# Designing a minibinder for a Sophophora MD-2-related lipid-recognition protein

The target was an MD-2-related lipid-recognition domain-containing protein from Sophophora, or possibly one domain of it: MSKWLLLKFWVTLPMICLGHVTFTNLNCSSHDLDFMSFPTCRIKAVNRTHKYISIYAKINQLPIVEVRVSFCVIKIKPFFFDLSYDGCHFLKNQKNIFVKTLYKTFQRSSNMNHTCPYNHDIIVDKLFTGNLEEEYGRFIVIPNGDYAIYTEWIVSKVARASVKIYLNILNK

The starting binder was a miniprotein of 68 residues: NEDEELQAFLDAVNAAIKEIIRRADGDFTVTVKPSAEPGSDEKEEIREMALFFLRLFIKIYEEHKANQ

Predicted structure:
Amino acid sequence: MSKWLLLKFWVTLPMICLGHVTFTNLNCSSHDLDFMSFPTCRIKAVNRTHKYISIYAKINQLPIVEVRVSFCVIKIKPFFFDLSYDGCHFLKNQKNIFVKTLYKTFQRSSNMNHTCPYNHDIIVDKLFTGNLEEEYGRFIVIPNGDYAIYTEWIVSKVARASVKIYLNILNK
Amino acid sequence: NEDEELQAFLDAVNAAIKEIIRRADGDFTVTVKPSAEPGSDEKEEIREMALFFLRLFIKIYEEHKANQ
């Protein structure tokens, strides 16, 4: 292997690792406790820069046969990006490439990994910021700042829960 | 005037994102807008974020086409 190939490798490798996404807050709310609750909703730190979230959503009215998910991404002042999709329809064939990219950020850390209907509680177990960096960081540099992701979970046409995820992004 | 220019820019970005979604046979809607009435300094940040989301949708679409 020539010196020039090794030099290119070393120069390229550090630039790939410069971005950091950190969870800064998490809020889980049930809009209907007869339908569901959140026994677990927490951020844990492995170290100062390596954090994960874990969410346990206990579902009192099973099965879940229809779900719509609304995502609202806020860069805290002044920006708003809003997205909504049919979760069960997406899971059926996974053809929506934009929803698929989003789904890949939490699929491996959750039991939301199969088609509807769902006959079990909903669990996100140890979702790391690295999953987000892996799926989006390979495409584009995310601008620095404080972000909030507001999600609404509409089951059988009724808004049942919100999960609000807060992030800080710092690129070198 | 700067307010009309910003709104025209956002309308164009939203239209471009909608067209990308249509070409990808996506069945959903997306909206980019200011979260509150922006000051002059905040208008540039809004443009930057709108362009960021447009570029993100373009790159996801391009990767999809390249993998077909």

At the site, the binder's short strand paired with the target strand running from F79 to D86. Its first helix lay against the target's I97 and F98, and its second crossed a hydrophobic surface that included F79, F81, F98 and the stretch from Y136 to P143. All mutations were made in the binder, and residues numbered above 64 in what follows belong to the target.

Every structure and effect described here came from computational prediction rather than measurement. Each design was built from, and compared with, the current lead, which at first was the starting binder.

## The second helix and the adjoining strand

Once A to L at position 50 and Y to F at position 61 were introduced, the predicted interaction weakened. Both residues sat in the second helix and had only grazed the target. L50 now rested on F79 and F61 on I97, while the binder's S35 lost its packing and hydrogen bond with F79. The leucine may have crowded that region, but the two effects could not be separated, and neither mutation was kept.

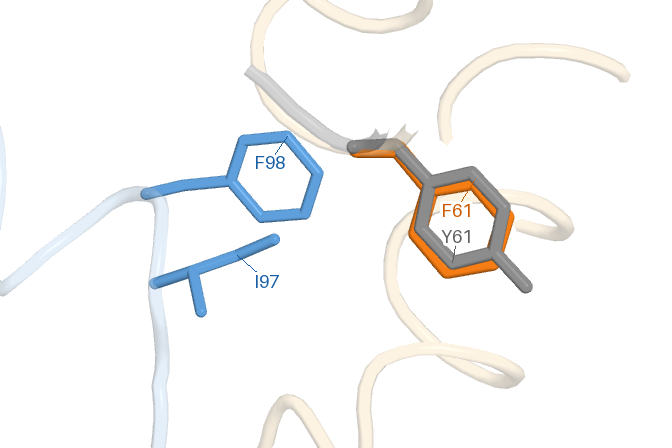
Y to F at binder position 61 near target I97 and F98, with the old side chain in gray, the new one in orange and target residues in blue. Dashes in these pictures mark polar contacts in a single prediction; a bond that most other predictions lack is treated as absent in the text.

With T to E at position 31 applied, modelled binding was maintained, and the lead stayed as it was. This strand residue kept its backbone hydrogen bond to D82, although the glutamate put a negative charge near that aspartate. The pairing probably tolerated this because it ran through main-chain atoms.

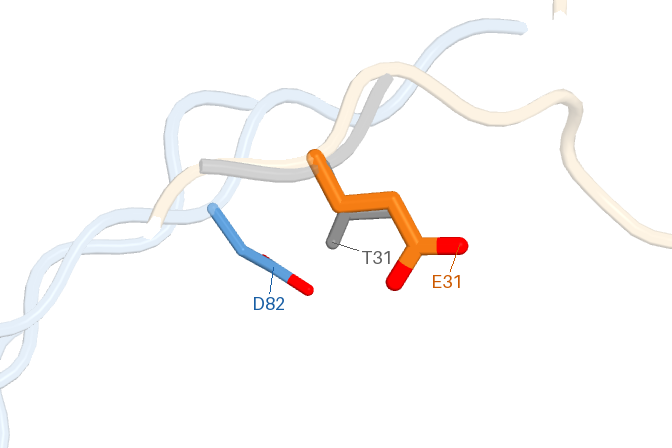
T to E at binder position 31, beside target D82.

Incorporating F to W at position 52 was not expected to alter affinity. Like the phenylalanine, the tryptophan reached from the second helix to I140, I142 and P143. Its ring NH added a hydrogen bond to the V141 backbone, while the binder's M49 lost touch with Y147. Either aromatic ring seemed to suit this patch, and F52 remained.

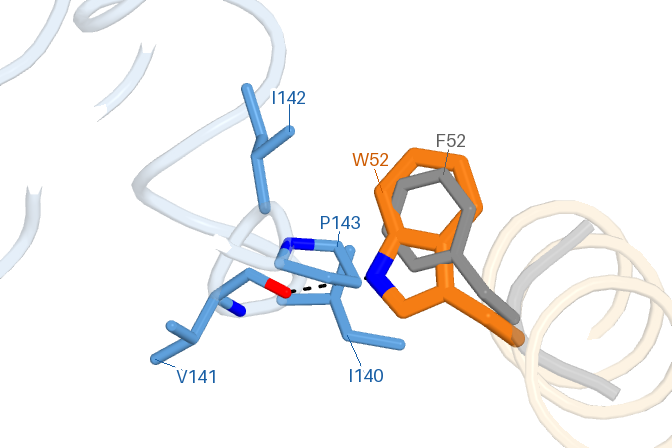
F to W at binder position 52, with target I140, V141, I142 and P143.

After Y to H at position 61 was introduced, the computed interaction persisted essentially unaltered, so the tyrosine stayed. The histidine settled against I97, which the tyrosine had only brushed, and S35 again lost its hydrogen bond to F79. This tolerance hinted that A to L at position 50 had caused the earlier decline, though F61 was never tried alone.

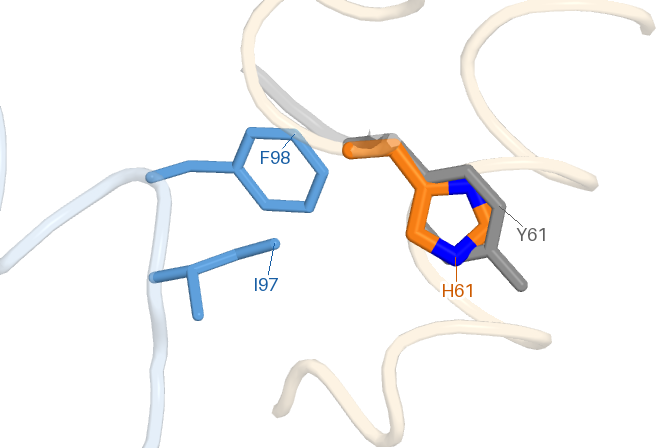
Y to H at binder position 61, near target I97 and F98.

## The loop and helices facing F81 and F98

With F to L at position 28 applied, predicted binding was enhanced, and this design became the current lead. In the loop before the binder's strand, the phenylalanine had contacted L83, N96 and F98. The leucine kept the two hydrophobic partners and gave up N96, which instead formed a hydrogen bond with the backbone of binder D27. Binder T29 also paired with S84. The smaller side chain plausibly let the loop and strand seat more snugly.

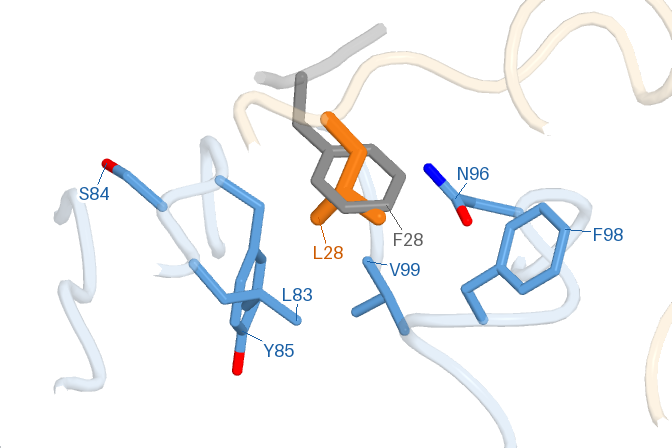
F to L at binder position 28, among target L83, S84, Y85, N96, F98 and V99.

Incorporating F to M at position 53 left expected affinity about the same, and the mutation was not retained. From the second helix, the phenylalanine had covered V73, F79 and F81, whereas the methionine reached only the two aromatic residues. A flexible nonpolar chain apparently sufficed to cover those rings.

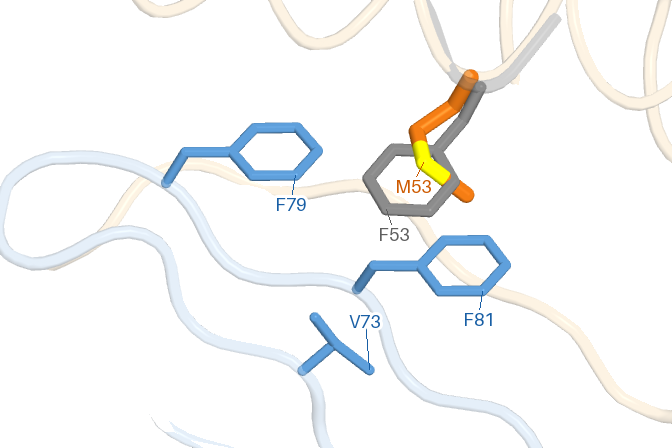
F to M at binder position 53, with target V73, F79 and F81.

Once I to M at position 21 and E to L at position 63 were introduced, the modelled interaction weakened, and both were dropped. In the first helix, M21 leaned on F98 as the isoleucine had. Near the end of the second, L63 lost both the glutamate's salt bridge to R138 and its contact with F139. The missing charge pair was a likely cause, although the hydrogen bonds from binder D27 and T29 also disappeared.

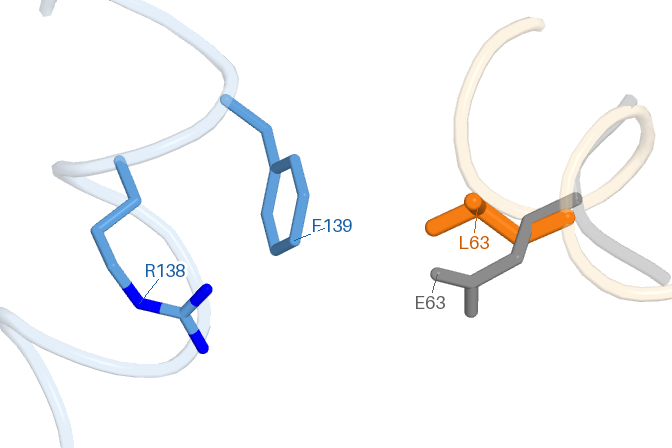
E to L at binder position 63, near target R138 and F139.

With I to V at position 46 and F to L at position 57 applied, computed binding was maintained, and the lead did not change. Both lay in the second helix. V46 still met P78, while L57 kept F98 but no longer reached F81. Elsewhere, binder D27 traded its hydrogen bond to N96 for a salt bridge with R68. Somewhat smaller hydrophobic residues seemed acceptable as a pair.

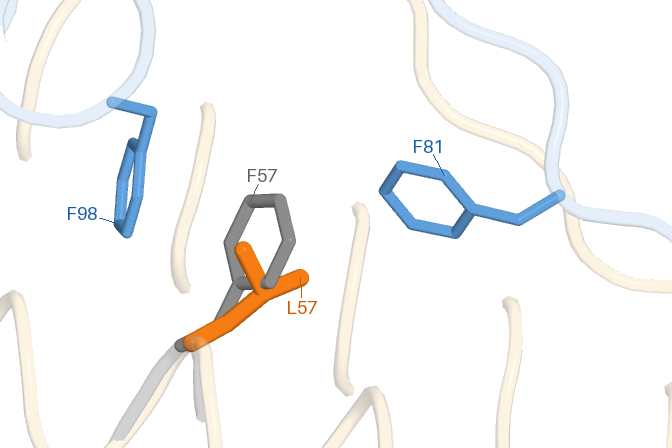
F to L at binder position 57, with target F81 and F98.

## The strand pairing and the surface around F79

Incorporating I to L at position 17 and T to N at position 31 was predicted to boost affinity, and both were carried into a new lead. In the first helix, L17 just reached F81, where the isoleucine had made no lasting target contact. N31 preserved the backbone hydrogen bond to D82, and binder L28 gained contact with Y85. These small shifts did not clearly explain the gain, and neither mutation could be credited alone.

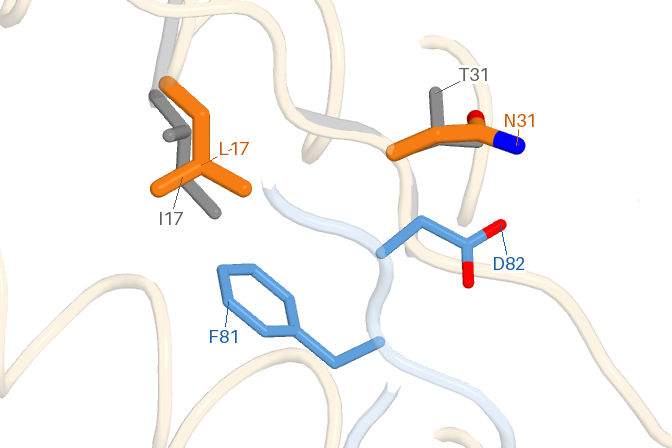
T to N at binder position 31 and I to L at position 17, with target F81 and D82.

When N to G at position 31 and F to Q at position 57 were introduced, the predicted interaction weakened, so neither was kept. G31 still paired with D82, and Q57 retained F98 but lost F81. Leucine had lost that same contact without an overall penalty, so a polar amide among aromatic rings was a more plausible problem. Glycine might also have loosened the strand.

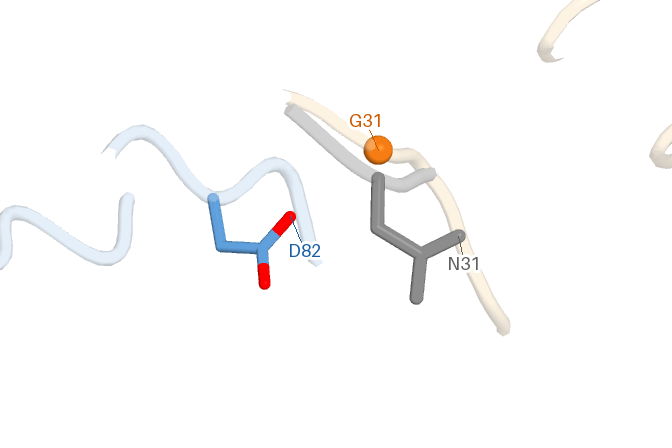
N to G at binder position 31, beside target D82.

With N to R at position 31 and R to V at position 55 applied, modelled binding held steady, leaving the lead in place. R31 added a salt bridge to D82, but the binder's K33 lost its own, so one charge pair seemingly replaced another. In the second helix, V55 lay against I140, which the arginine had scarcely met in the current lead.

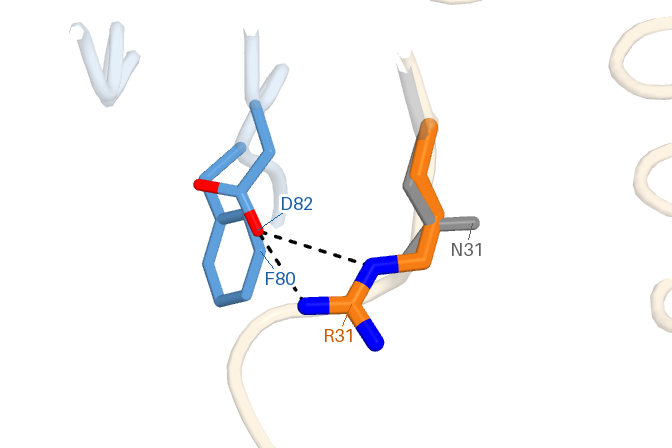
N to R at binder position 31, with target F80 and D82.

Incorporating M to I at position 49 reduced the expected affinity, and the methionine was retained. From the second helix, it had spanned K75, F79 and P143, while the isoleucine contacted only K75 and F79. The shorter, branched side chain probably could not stretch across to the target loop bearing the proline.

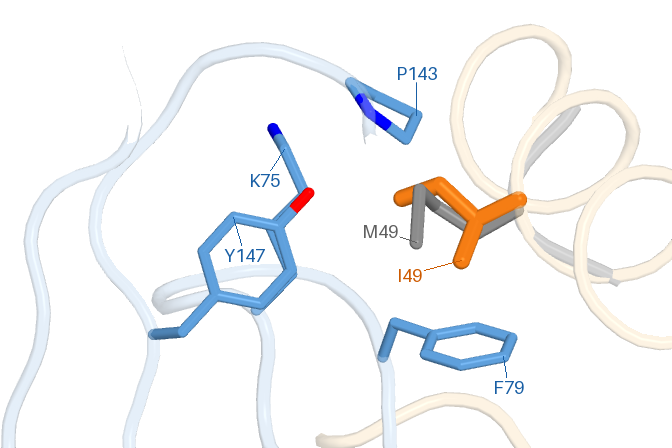
M to I at binder position 49, with target K75, F79, P143 and Y147.

Once F to Y at position 53 was introduced, the computed interaction was little changed, and the phenylalanine stayed. The tyrosine covered F79 and F81 but lost V73, while binder I46 and A50 came into contact with F79. As with methionine, covering the two rings appeared to matter more than reaching V73.

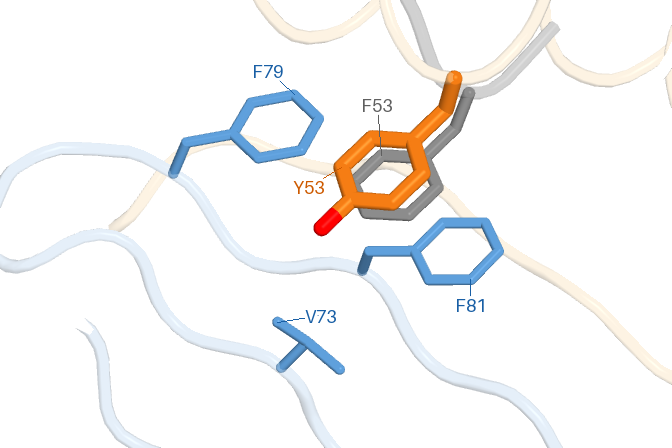
F to Y at binder position 53, with target V73, F79 and F81.

With N to K at position 31 applied, predicted binding was maintained, and the lead was unchanged. The lysine kept the backbone hydrogen bond to D82 without forming a salt bridge. Since lysine could stand in for asparagine, and glutamate for threonine, side-chain charge seemed to count for little here.

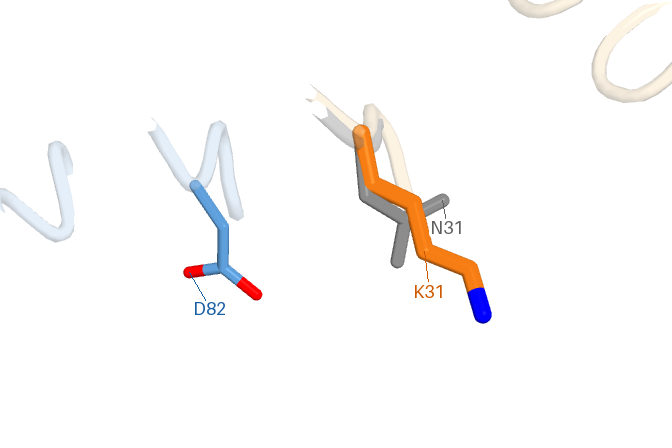
N to K at binder position 31, beside target D82.

## Around F98 and F139

Incorporating A to G at position 24 and V to S at position 30 was predicted to reduce affinity sharply, and both were discarded. In the first helix, the alanine had nestled against I97 and F98, which the glycine only skimmed. In the strand, the serine kept F81 but lost L83, and binder I20 also came away from F98. Both mutations removed nonpolar surface, and glycine tends to destabilize helices, so either or both could have been responsible.

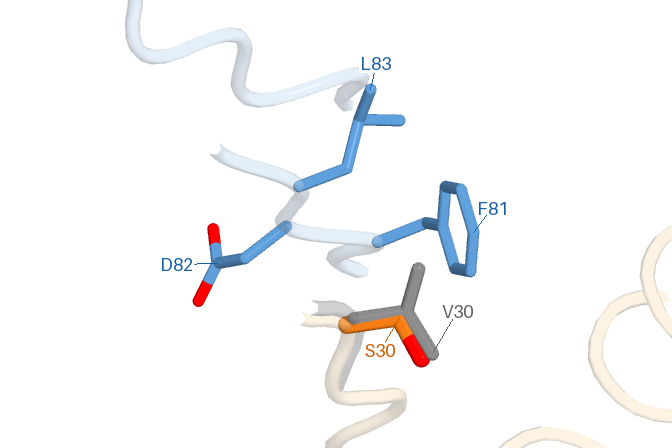
V to S at binder position 30, with target F81, D82 and L83.

After R to A at position 55 and E to L at position 63 were introduced, the modelled interaction weakened, and the lead stood. A55 was as marginal a contact for I140 as the arginine had been. L63 touched F139 this time, but again could not form the salt bridge to R138. Two weaker designs now shared that loss, which pointed to the glutamate, although it was never mutated alone.

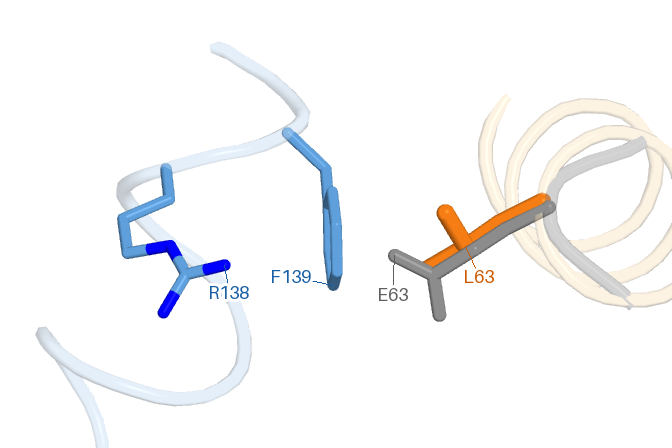
E to L at binder position 63, with target R138 and F139.

With G to A at position 26 applied, computed binding was enhanced, and this design took over as the lead. The loop glycine had only brushed N96, whereas the alanine's methyl group rested on F98. Next door, binder D27 gained packing and a hydrogen bond with H89. The methyl group probably filled a small gap beside the ring and may have steadied the loop.

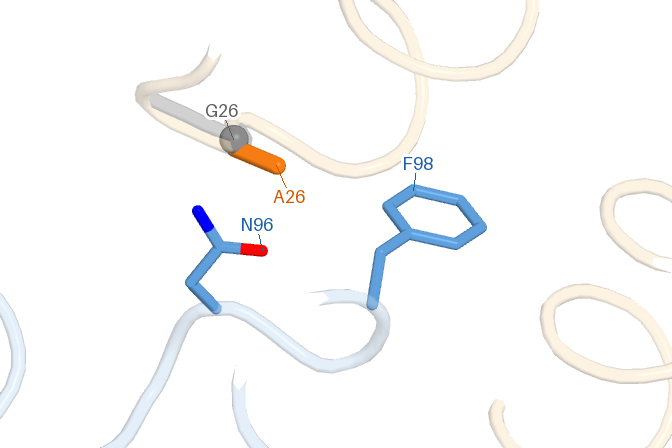
G to A at binder position 26, near target N96 and F98.

Incorporating I to N at position 60 caused a large fall in expected affinity, and the isoleucine was kept. From the second helix, it had bridged I97, F98, T101 and F139, while the asparagine touched only F98. The salt bridge between binder E63 and R138 vanished too. A polar amide was evidently a poor match for this largely nonpolar hollow.

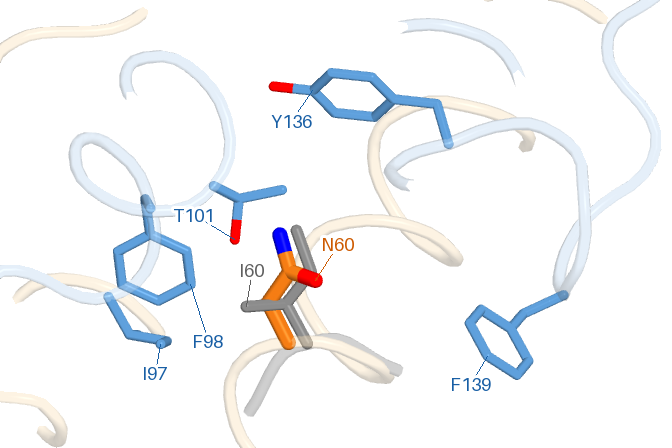
I to N at binder position 60, with target I97, F98, T101, Y136 and F139.

## What the target wanted from a binder

The best design carried I to L at position 17, G to A at position 26, F to L at position 28 and T to N at position 31. It was predicted to bind far better than the starting binder, with a confidently modelled interface.

Its sequence was: NEDEELQAFLDAVNAALKEIIRRADADLTVNVKPSAEPGSDEKEEIREMALFFLRLFIKIYEEHKANQ

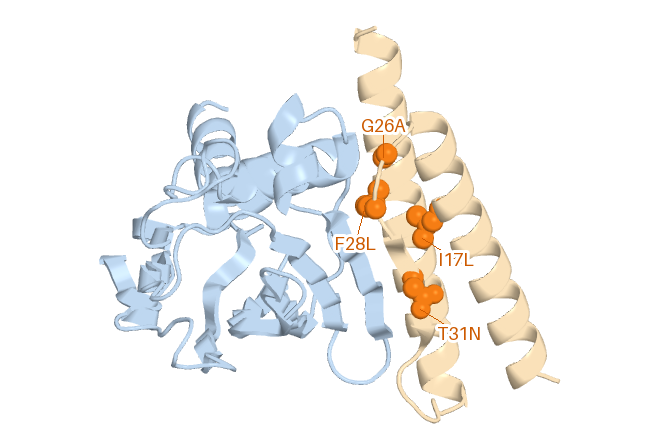
The whole final complex, with the target in pale blue, the binder in pale orange and the side chains that differ from the start as orange spheres.

The predictions favored close nonpolar packing around the target's F98. On the binder, that meant alanine at position 26, leucine rather than phenylalanine at 28 and isoleucine at 60, supported by I20, I21, A24 and a hydrophobic residue at 57. They also favored backbone pairing with the target's F80, D82 and S84, with binder V30 covering F81 and L83. Position 31 accepted varied polar and charged side chains.

Along the second helix, the predictions favored methionine's reach at position 49, an aromatic ring at 52 and a large, mainly nonpolar residue at 53. Glutamate at 63, opposite the target's R138, appeared worth keeping.

The clearest things to avoid were asparagine at position 60, isoleucine at 49, and glycine at 24 combined with serine at 30. Leucine at 50 or 63 and glutamine at 57 were also suspect, though each was seen only alongside another mutation.